Designing a Minibinder Against a Pasteurellaceae DNA Repair ATPase

The target is a DNA repair ATPase from Pasteurellaceae, possibly a single domain of it: MNTLAKLLTEAIKQAEQERVKYEEKIKGLNQTILAYQTALNHAKEAIFSSNKKSRNVRFQSSPRQLVAHILKNEPNRWFSTNEITRQTMELDNQPVDDSLPRLHLQTIHSTLNHLVKQSLVEKKLEGKTCYWRLHR

The starting design is a minibinder of 94 residues: MMTKKERYLEMFRELFEDHLSFLKQLWPDELTEEMAEQLREIALEAFEKIFEENPDNLEFALIEAMEAIFELMSATAEALEALREARERGETLH

This is the structural model for those sequences.
């Protein structure tokens, strides 16, 4: 038996295994590229469209109005983002689980930050938790 | 001393980064640094265009730019959630 042929056969097998590994990585990158393209298209449509038909698909009422109702009802209370998200969903007649949906959390967090920049809401950090209250 | 537009750009960037940080908390495996940088470029493009279109009312321009952040982040969150769901389907299908 030829020792060189045996070594070359094993080297070919190793190269083929490595090629398959890179093909899997390429497939993952292609999926990531598609996600980027989708996000970019949505972002451009959201920013540059004059017709914003579904600016808030997470809530039936305006998130700003729901947040305002909650904060004004207890003007001295500091609420966590999770508490406000839960109460806005309840006020909007949505089912609420122990685990809050990420998209609802994002919508409420964005709304609260917008209100802070307008000086309508106060923000404070205690540890890793962000708390919000009506600006006095 | 900064110009008013320069001050508004700083406020805009601060709000953008606050939102981006929260997106990273919610979708840590989906939001890549490449996507984050592309979002920064889109946001800056929107800021410049809005201020170019409103040269005589910079306060209005800032309000519109901040609204663009909210729209951008909402669209991005939807894309990130779709990517997360697709990844989970791939992990459970076979």
């Amino acid at each position: 038996m030829n020792t060189l042929a045996k070594l070359l056969t094993e080297a070919i097998k190793q190269a083929e295994q490595e090629r398959v590994k890179y093909e899997e990585k390429i497939k993952g990158l292609n999926q990531t590229i598609l996600a980027y393209q989708t996000a970019l298209n949505h972002a451009k449509e959201a920013i540059f469209s004059s017709n914003k038909k579904s600016r808030n698909v997470r809530f039936q009422s305006s998130p700003r109005q729901l947040v305002a109702h909650i904060l004004k009802n207890e003007p001295n209370r500091w609420f966590s983002t999770n508490e406000i998200t839960r109460q806005t969903m309840e006020l909007d007649n949505q089912p609420v689980d122990d685990s809050l949906p990420r998209l609802h959390l994002q919508t409420i967090h964005s709304t609260l930050n917008h209100l802070v920049k307008q000086s309508l809401v106060e923000k404070k950090l205690e540890g890793k938790t962000c708390y919000w209250r009506l600006h006095r | 001393m900064m110009t008013k537009k320069e001050r508004y750009l700083e406020m805009f960037r601060e709000l953008f980064e606050d939102h981006l940080s929260f997106l990273k908390q919610l979708w840590p495996d989906e939001l890549t640094e490449e996507m984050a940088e592309q979002l920064r470029e889109i946001a800056l493009e929107a800021f410049e265009k809005i201020f170019e279109e409103n040269p005589d009312n910079l306060e209005f321009a800032l309000i519109e730019a901040m609204e663009a952040i909210f729209e951008l982040m909402s669209a991005t969150a939807e894309a990130l959630e779709a990517l997360r769901e697709a990844r989970e389907r791939g992990e459970t299908l076979h």

The site is mostly helical. One target helix presents Arg102, Leu103, Leu105, Gln106, His109, Ser110, Asn113, His114 and Lys117, a mixture of basic, polar and greasy side chains, with Lys123 on a nearby strand. The binder's first and third helices lie against it. Another target helix, bearing Tyr36, Leu40, Ala43 and Ile47, meets the binder's second and third helices.

All structures and outcomes here are predictions from computation, untested by experiment. Each round makes one or more mutations in the running best, initially the starting design.

Round 1 changes tryptophan 27 to asparagine, in the loop after the binder's first helix, and predicted affinity falls. Trp27 rests against target Arg102 and Leu103, whereas the variant cannot be placed reliably on the target. A small amide probably cannot replace the broad ring that covers those side chains.

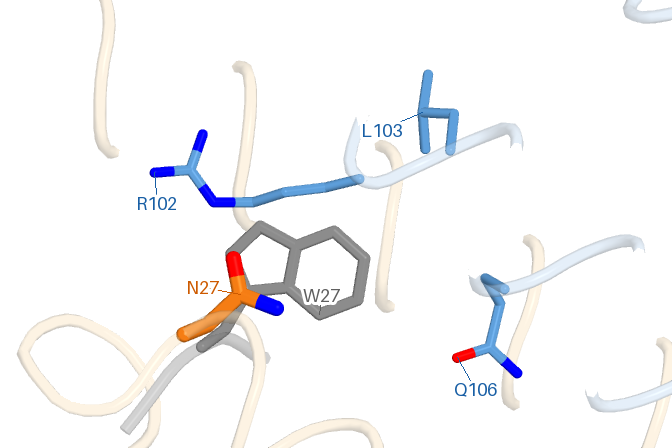
Tryptophan 27 to asparagine near target Arg102, Leu103 and Gln106, with the old side chain gray, the new one orange and target residues blue. Dashes in these pictures mark polar contacts in a single prediction; the text follows the consensus of the predictions, so the two can differ.

Round 2 mutates alanine 77 to arginine in the third helix, and predicted affinity falls sharply. Ala77 sits against target Gln106. No dependable complex emerges with arginine, which may be too bulky here and would bring positive charge toward target Arg102.

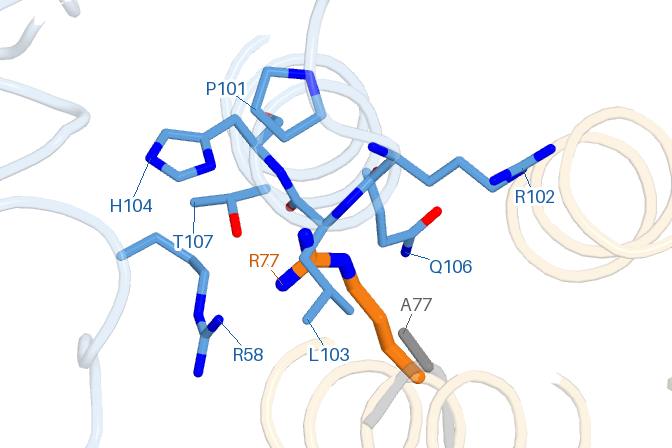
Alanine 77 to arginine, overlaid on the earlier pose near target Arg102, Leu103 and Gln106.

In round 3, phenylalanine 70 to histidine, also in the third helix, is predicted to be harmless. Both rings lie against target Ser110 and His114, and histidine adds hydrogen bonds to them. Losses elsewhere, including the salt bridge from binder Glu14 to target Lys117, may offset these.

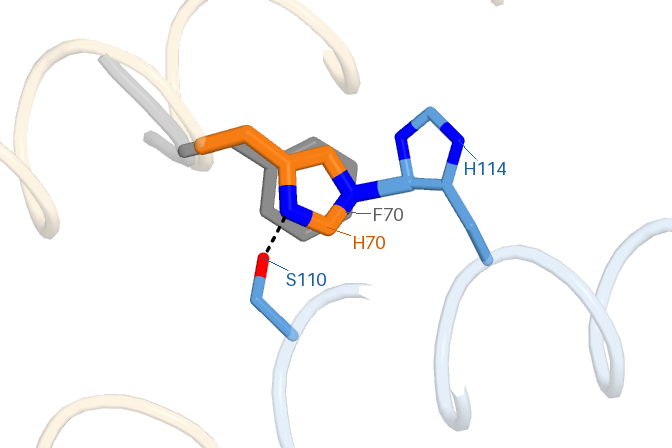
Phenylalanine 70 to histidine beside target Ser110 and His114.

Round 4 tries phenylalanine 70 to tyrosine, and predicted affinity holds steady. Tyrosine still meets target His114 but no longer Ser110, and its hydroxyl finds no hydrogen bond on the target.

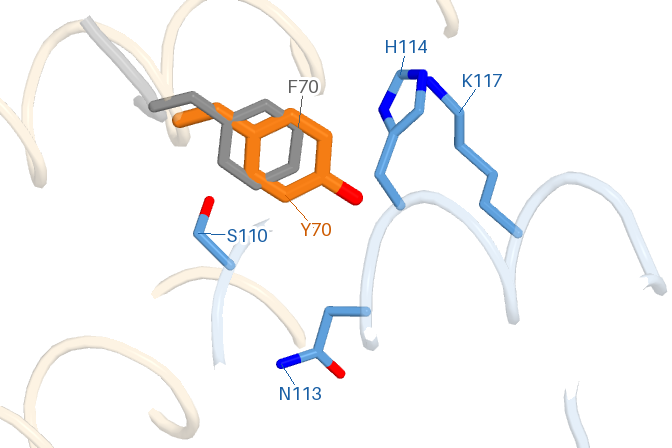
Phenylalanine 70 to tyrosine among target Ser110, Asn113, His114 and Lys117.

With phenylalanine 70 to valine, round 5 also leaves predicted affinity about level. Valine only grazes target Ser110 and His114, which suggests that a ring here contributes little at this stage. The starting design remains the running best.

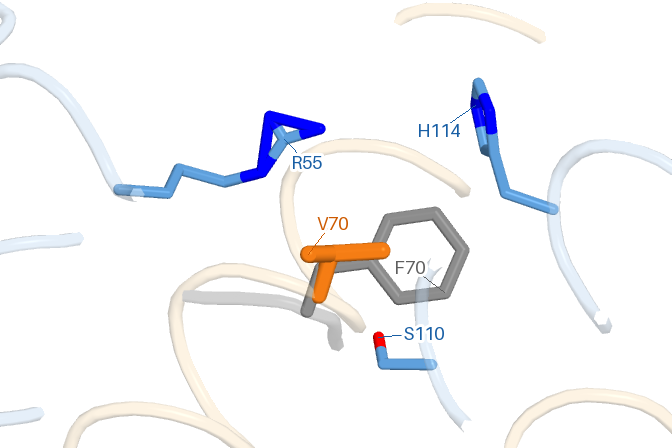
Phenylalanine 70 to valine near target Arg55, Ser110 and His114.

Round 6 changes methionine 66 to glutamate in the third helix, and predicted affinity rises sharply. Methionine hardly reaches target Lys117, whereas glutamate lies along it and forms a salt bridge, taking over from binder Glu14. Neighboring Glu67 also gains a hydrogen bond to target His114. A well-placed acid appears to suit this basic patch, and the variant becomes the running best.

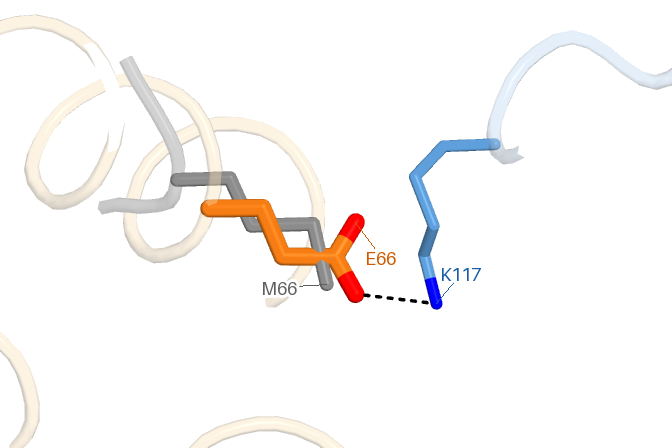
Methionine 66 to glutamate beside target Lys117.

In round 7, aspartate 18 to glutamate in the first helix leaves predicted affinity essentially unchanged. The longer acid keeps the salt bridge to target Lys123 and the hydrogen bond to His109, though it loses the one to Asn113. Asp18 stays.

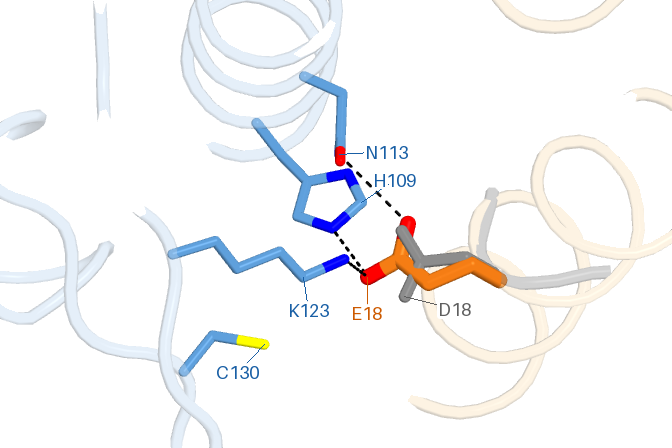
Aspartate 18 to glutamate near target His109, Asn113 and Lys123.

Round 8 mutates leucine 93 to tyrosine in the binder's tail, which is predicted to be harmless. Leucine touches target Leu29 and tyrosine finds no lasting partner, so this peripheral contact seems dispensable. The running best is unchanged.

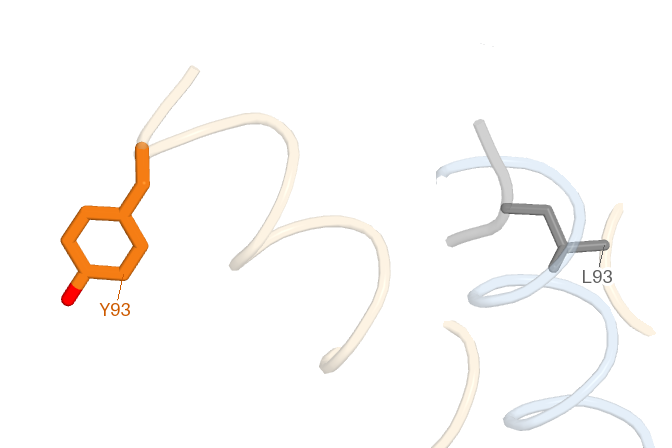
Leucine 93 to tyrosine, with the old binder overlaid on the new pose and no target residue close enough to draw.

Round 9 combines leucine 26 to phenylalanine in the first helix with alanine 77 to leucine and arginine 87 to serine in the third. The set is predicted to be very harmful, and the binder's placement becomes uncertain. Before mutation, Leu26 nestles against target Arg102, Leu105 and Gln106, Ala77 also meets Gln106, and Arg87 has no stable partner. Crowding around Gln106 is plausible, but no single mutation can be blamed.

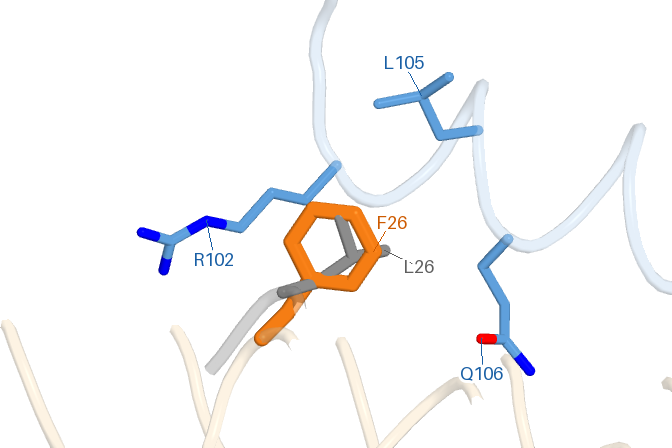
Leucine 26 to phenylalanine near target Arg102, Leu105 and Gln106.

Round 10 makes a mutation in each helix: phenylalanine 22 to leucine, glutamine 38 to aspartate and leucine 72 to phenylalanine. Predicted affinity stays about the same. Leu22 keeps target Gln106 and His109 but loses Leu105, Asp38 trades contact with target Leu40 for a hydrogen bond to Tyr36, and Phe72 meets target Ala43 and Ile47 as leucine does. Gains and losses may cancel, and the set is not kept.

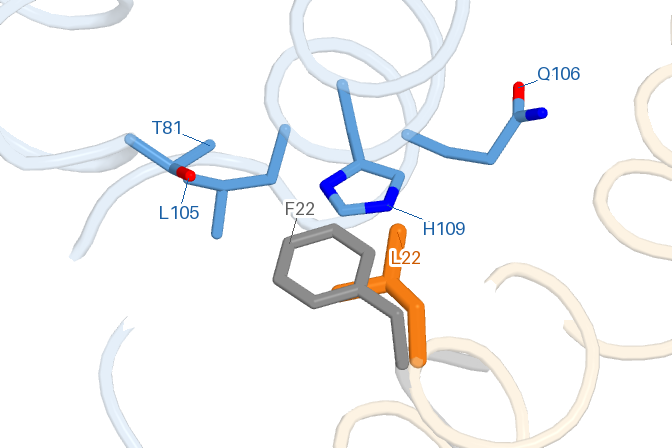
Phenylalanine 22 to leucine near target Leu105, Gln106 and His109.

Round 11 joins leucine 26 to phenylalanine with leucine 39 to lysine in the second helix and glutamate 78 to aspartate in the third. Predicted affinity falls steeply. Phe26 loses target Gln106, Lys39 gives up leucine's hydrophobic contact with target Leu40, and Asp78 preserves the salt bridge to target Arg58. The binder shifts, losing contacts with target Ala43 and Phe48. Phe26 is common to this round and round 9, making it suspect, though it is never tested alone.

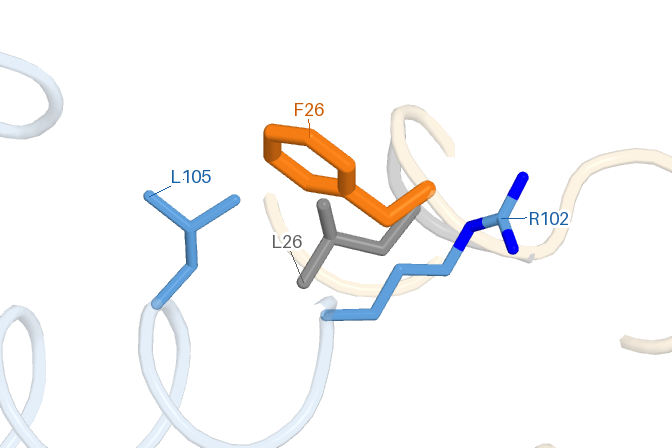
Leucine 26 to phenylalanine near target Arg102 and Leu105, with the old binder overlaid on the new pose.

In round 12, histidine 19 to glutamate in the first helix is predicted to be very helpful. Histidine merely leans on target Asn113, while glutamate hydrogen-bonds to His109, Ser110 and Asn113. Its carboxylate seems well matched to this cluster of donors, even though binder Asp18 loses its own bond to His109. This variant is the new running best.

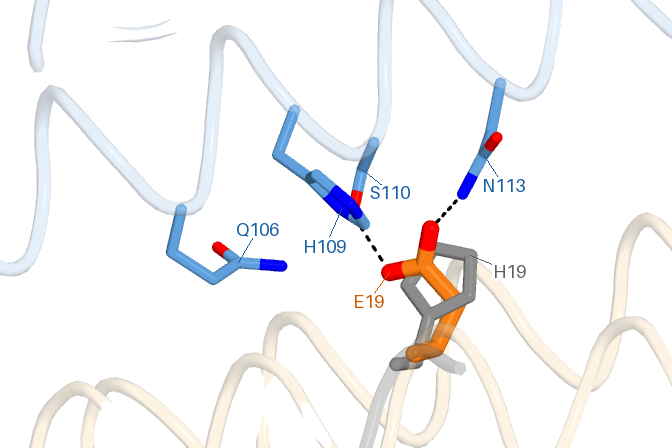
Histidine 19 to glutamate among target Gln106, His109, Ser110 and Asn113.

Round 13 changes phenylalanine 22 to aspartate, and predicted affinity falls. The ring spans target Leu105, Gln106 and His109, while aspartate reaches only His109. Although just a helical turn from Glu19, this position appears to need nonpolar bulk.

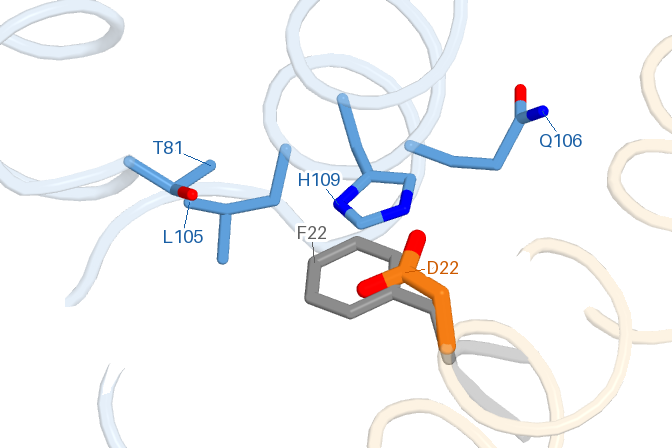
Phenylalanine 22 to aspartate near target Leu105, Gln106 and His109.

Round 14 alters the third helix with glutamate 64 to leucine, alanine 79 to lysine and arginine 84 to tyrosine, and predicted affinity rises. Glu64 has no regular partner, whereas leucine settles against target Lys44 and Ile47. Lys79 replaces alanine's contact with target Ala39 by a hydrogen bond to Thr32. Tyr84 lies against target Arg102 as arginine does, but without the like-charge repulsion. The binder also shifts, bringing its Leu39 and Ile42 onto target Tyr36 and its Phe60 onto target Phe48. Any of these could contribute, and the mutations enter the running best together.

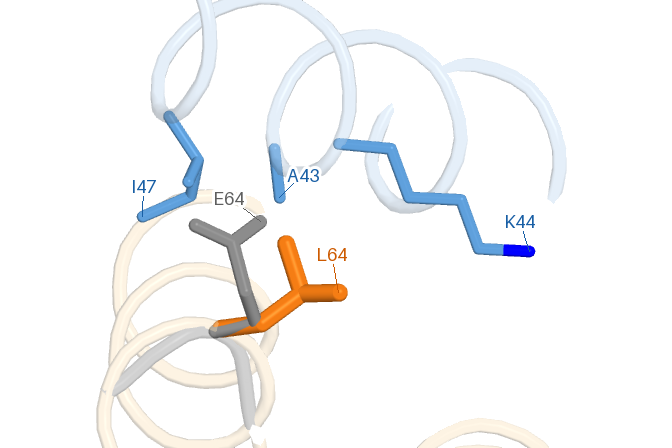
Glutamate 64 to leucine near target Ala43, Lys44 and Ile47, with the old binder overlaid on the new pose.

Round 15 returns to aspartate 18 to glutamate, and predicted affinity falls. The salt bridge to target Lys123 survives, but the hydrogen bond to Asn113 goes. Unlike in round 7, Glu18 has no bond to target His109, which may explain why the same mutation now carries a cost.

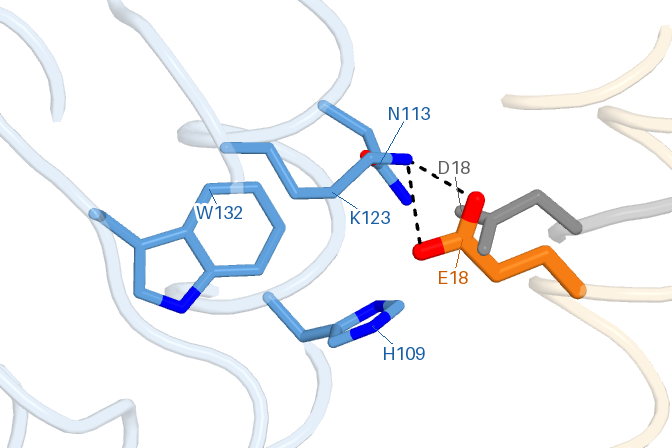
Aspartate 18 to glutamate near target His109, Asn113 and Lys123.

Round 16 brings alanine 68 to arginine, alanine 75 to isoleucine and tyrosine 84 to phenylalanine, all in the third helix, and is predicted to be harmless. The alanines only brush the target, Arg68 finds no partner, and Ile75 just reaches target Asn51. Phe84 keeps the contact with target Arg102. The binder shifts and loses contacts with target Tyr36 and Phe48, so the contacts do not explain the level result. The set is not kept.

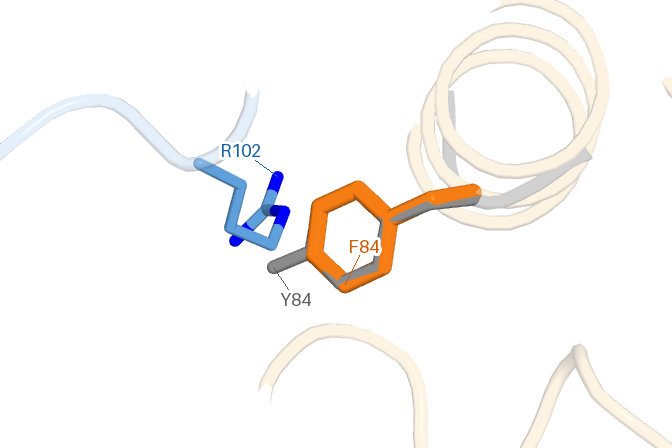
Tyrosine 84 to phenylalanine beside target Arg102, with the old binder overlaid on the new pose.

Round 17 retries phenylalanine 22 to aspartate, which is predicted to be harmful. As in round 13, contact with target Leu105 and Gln106 disappears and only His109 remains. Binder Trp27 picks up Gln106, apparently without making up the loss.

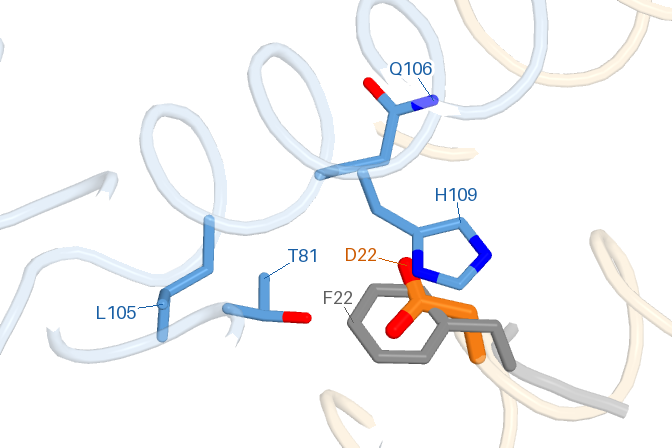
Phenylalanine 22 to aspartate beside target Thr81, Leu105, Gln106 and His109.

The best design overall comes from round 14. It carries Glu19, Leu64, Glu66, Lys79 and Tyr84, with a confidently modelled interface and a predicted affinity far above the starting design's: MMTKKERYLEMFRELFEDELSFLKQLWPDELTEEMAEQLREIALEAFEKIFEENPDNLEFALILAEEAIFELMSATAEKLEALYEARERGETLH

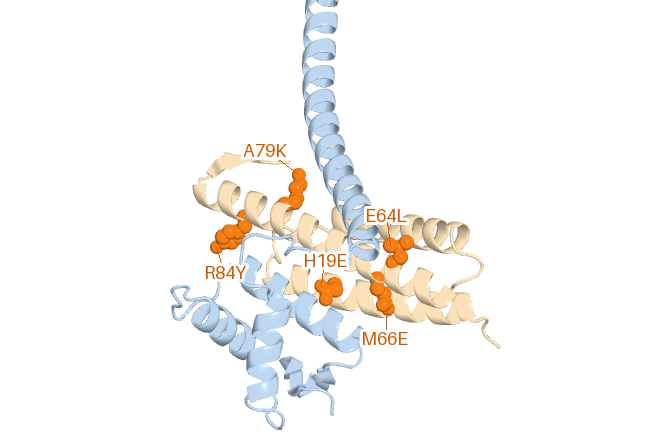
The final complex, with the target pale blue, the binder pale orange and side chains that differ from the start as orange spheres.

Against this target, the predictions most clearly favor well-placed acids: binder Glu66 facing target Lys117, and binder Glu19 at target Ser110 and Asn113. They also prefer the short Asp18 between target Asn113 and Lys123. Further along that target helix they favor nonpolar cover, with the binder's Phe22, Leu26 and Trp27 lying over Arg102, Leu103, Leu105, Gln106 and His109, and a small residue at binder position 77.

Binder Leu64 by target Ile47, Lys79 by target Thr32 and an uncharged ring at 84 by target Arg102 are favored as a group, while binder positions 70 and 93 appear tolerant. The predictions advise against aspartate at 22, asparagine at 27 and arginine at 77, and, less certainly, against enlarging Leu26.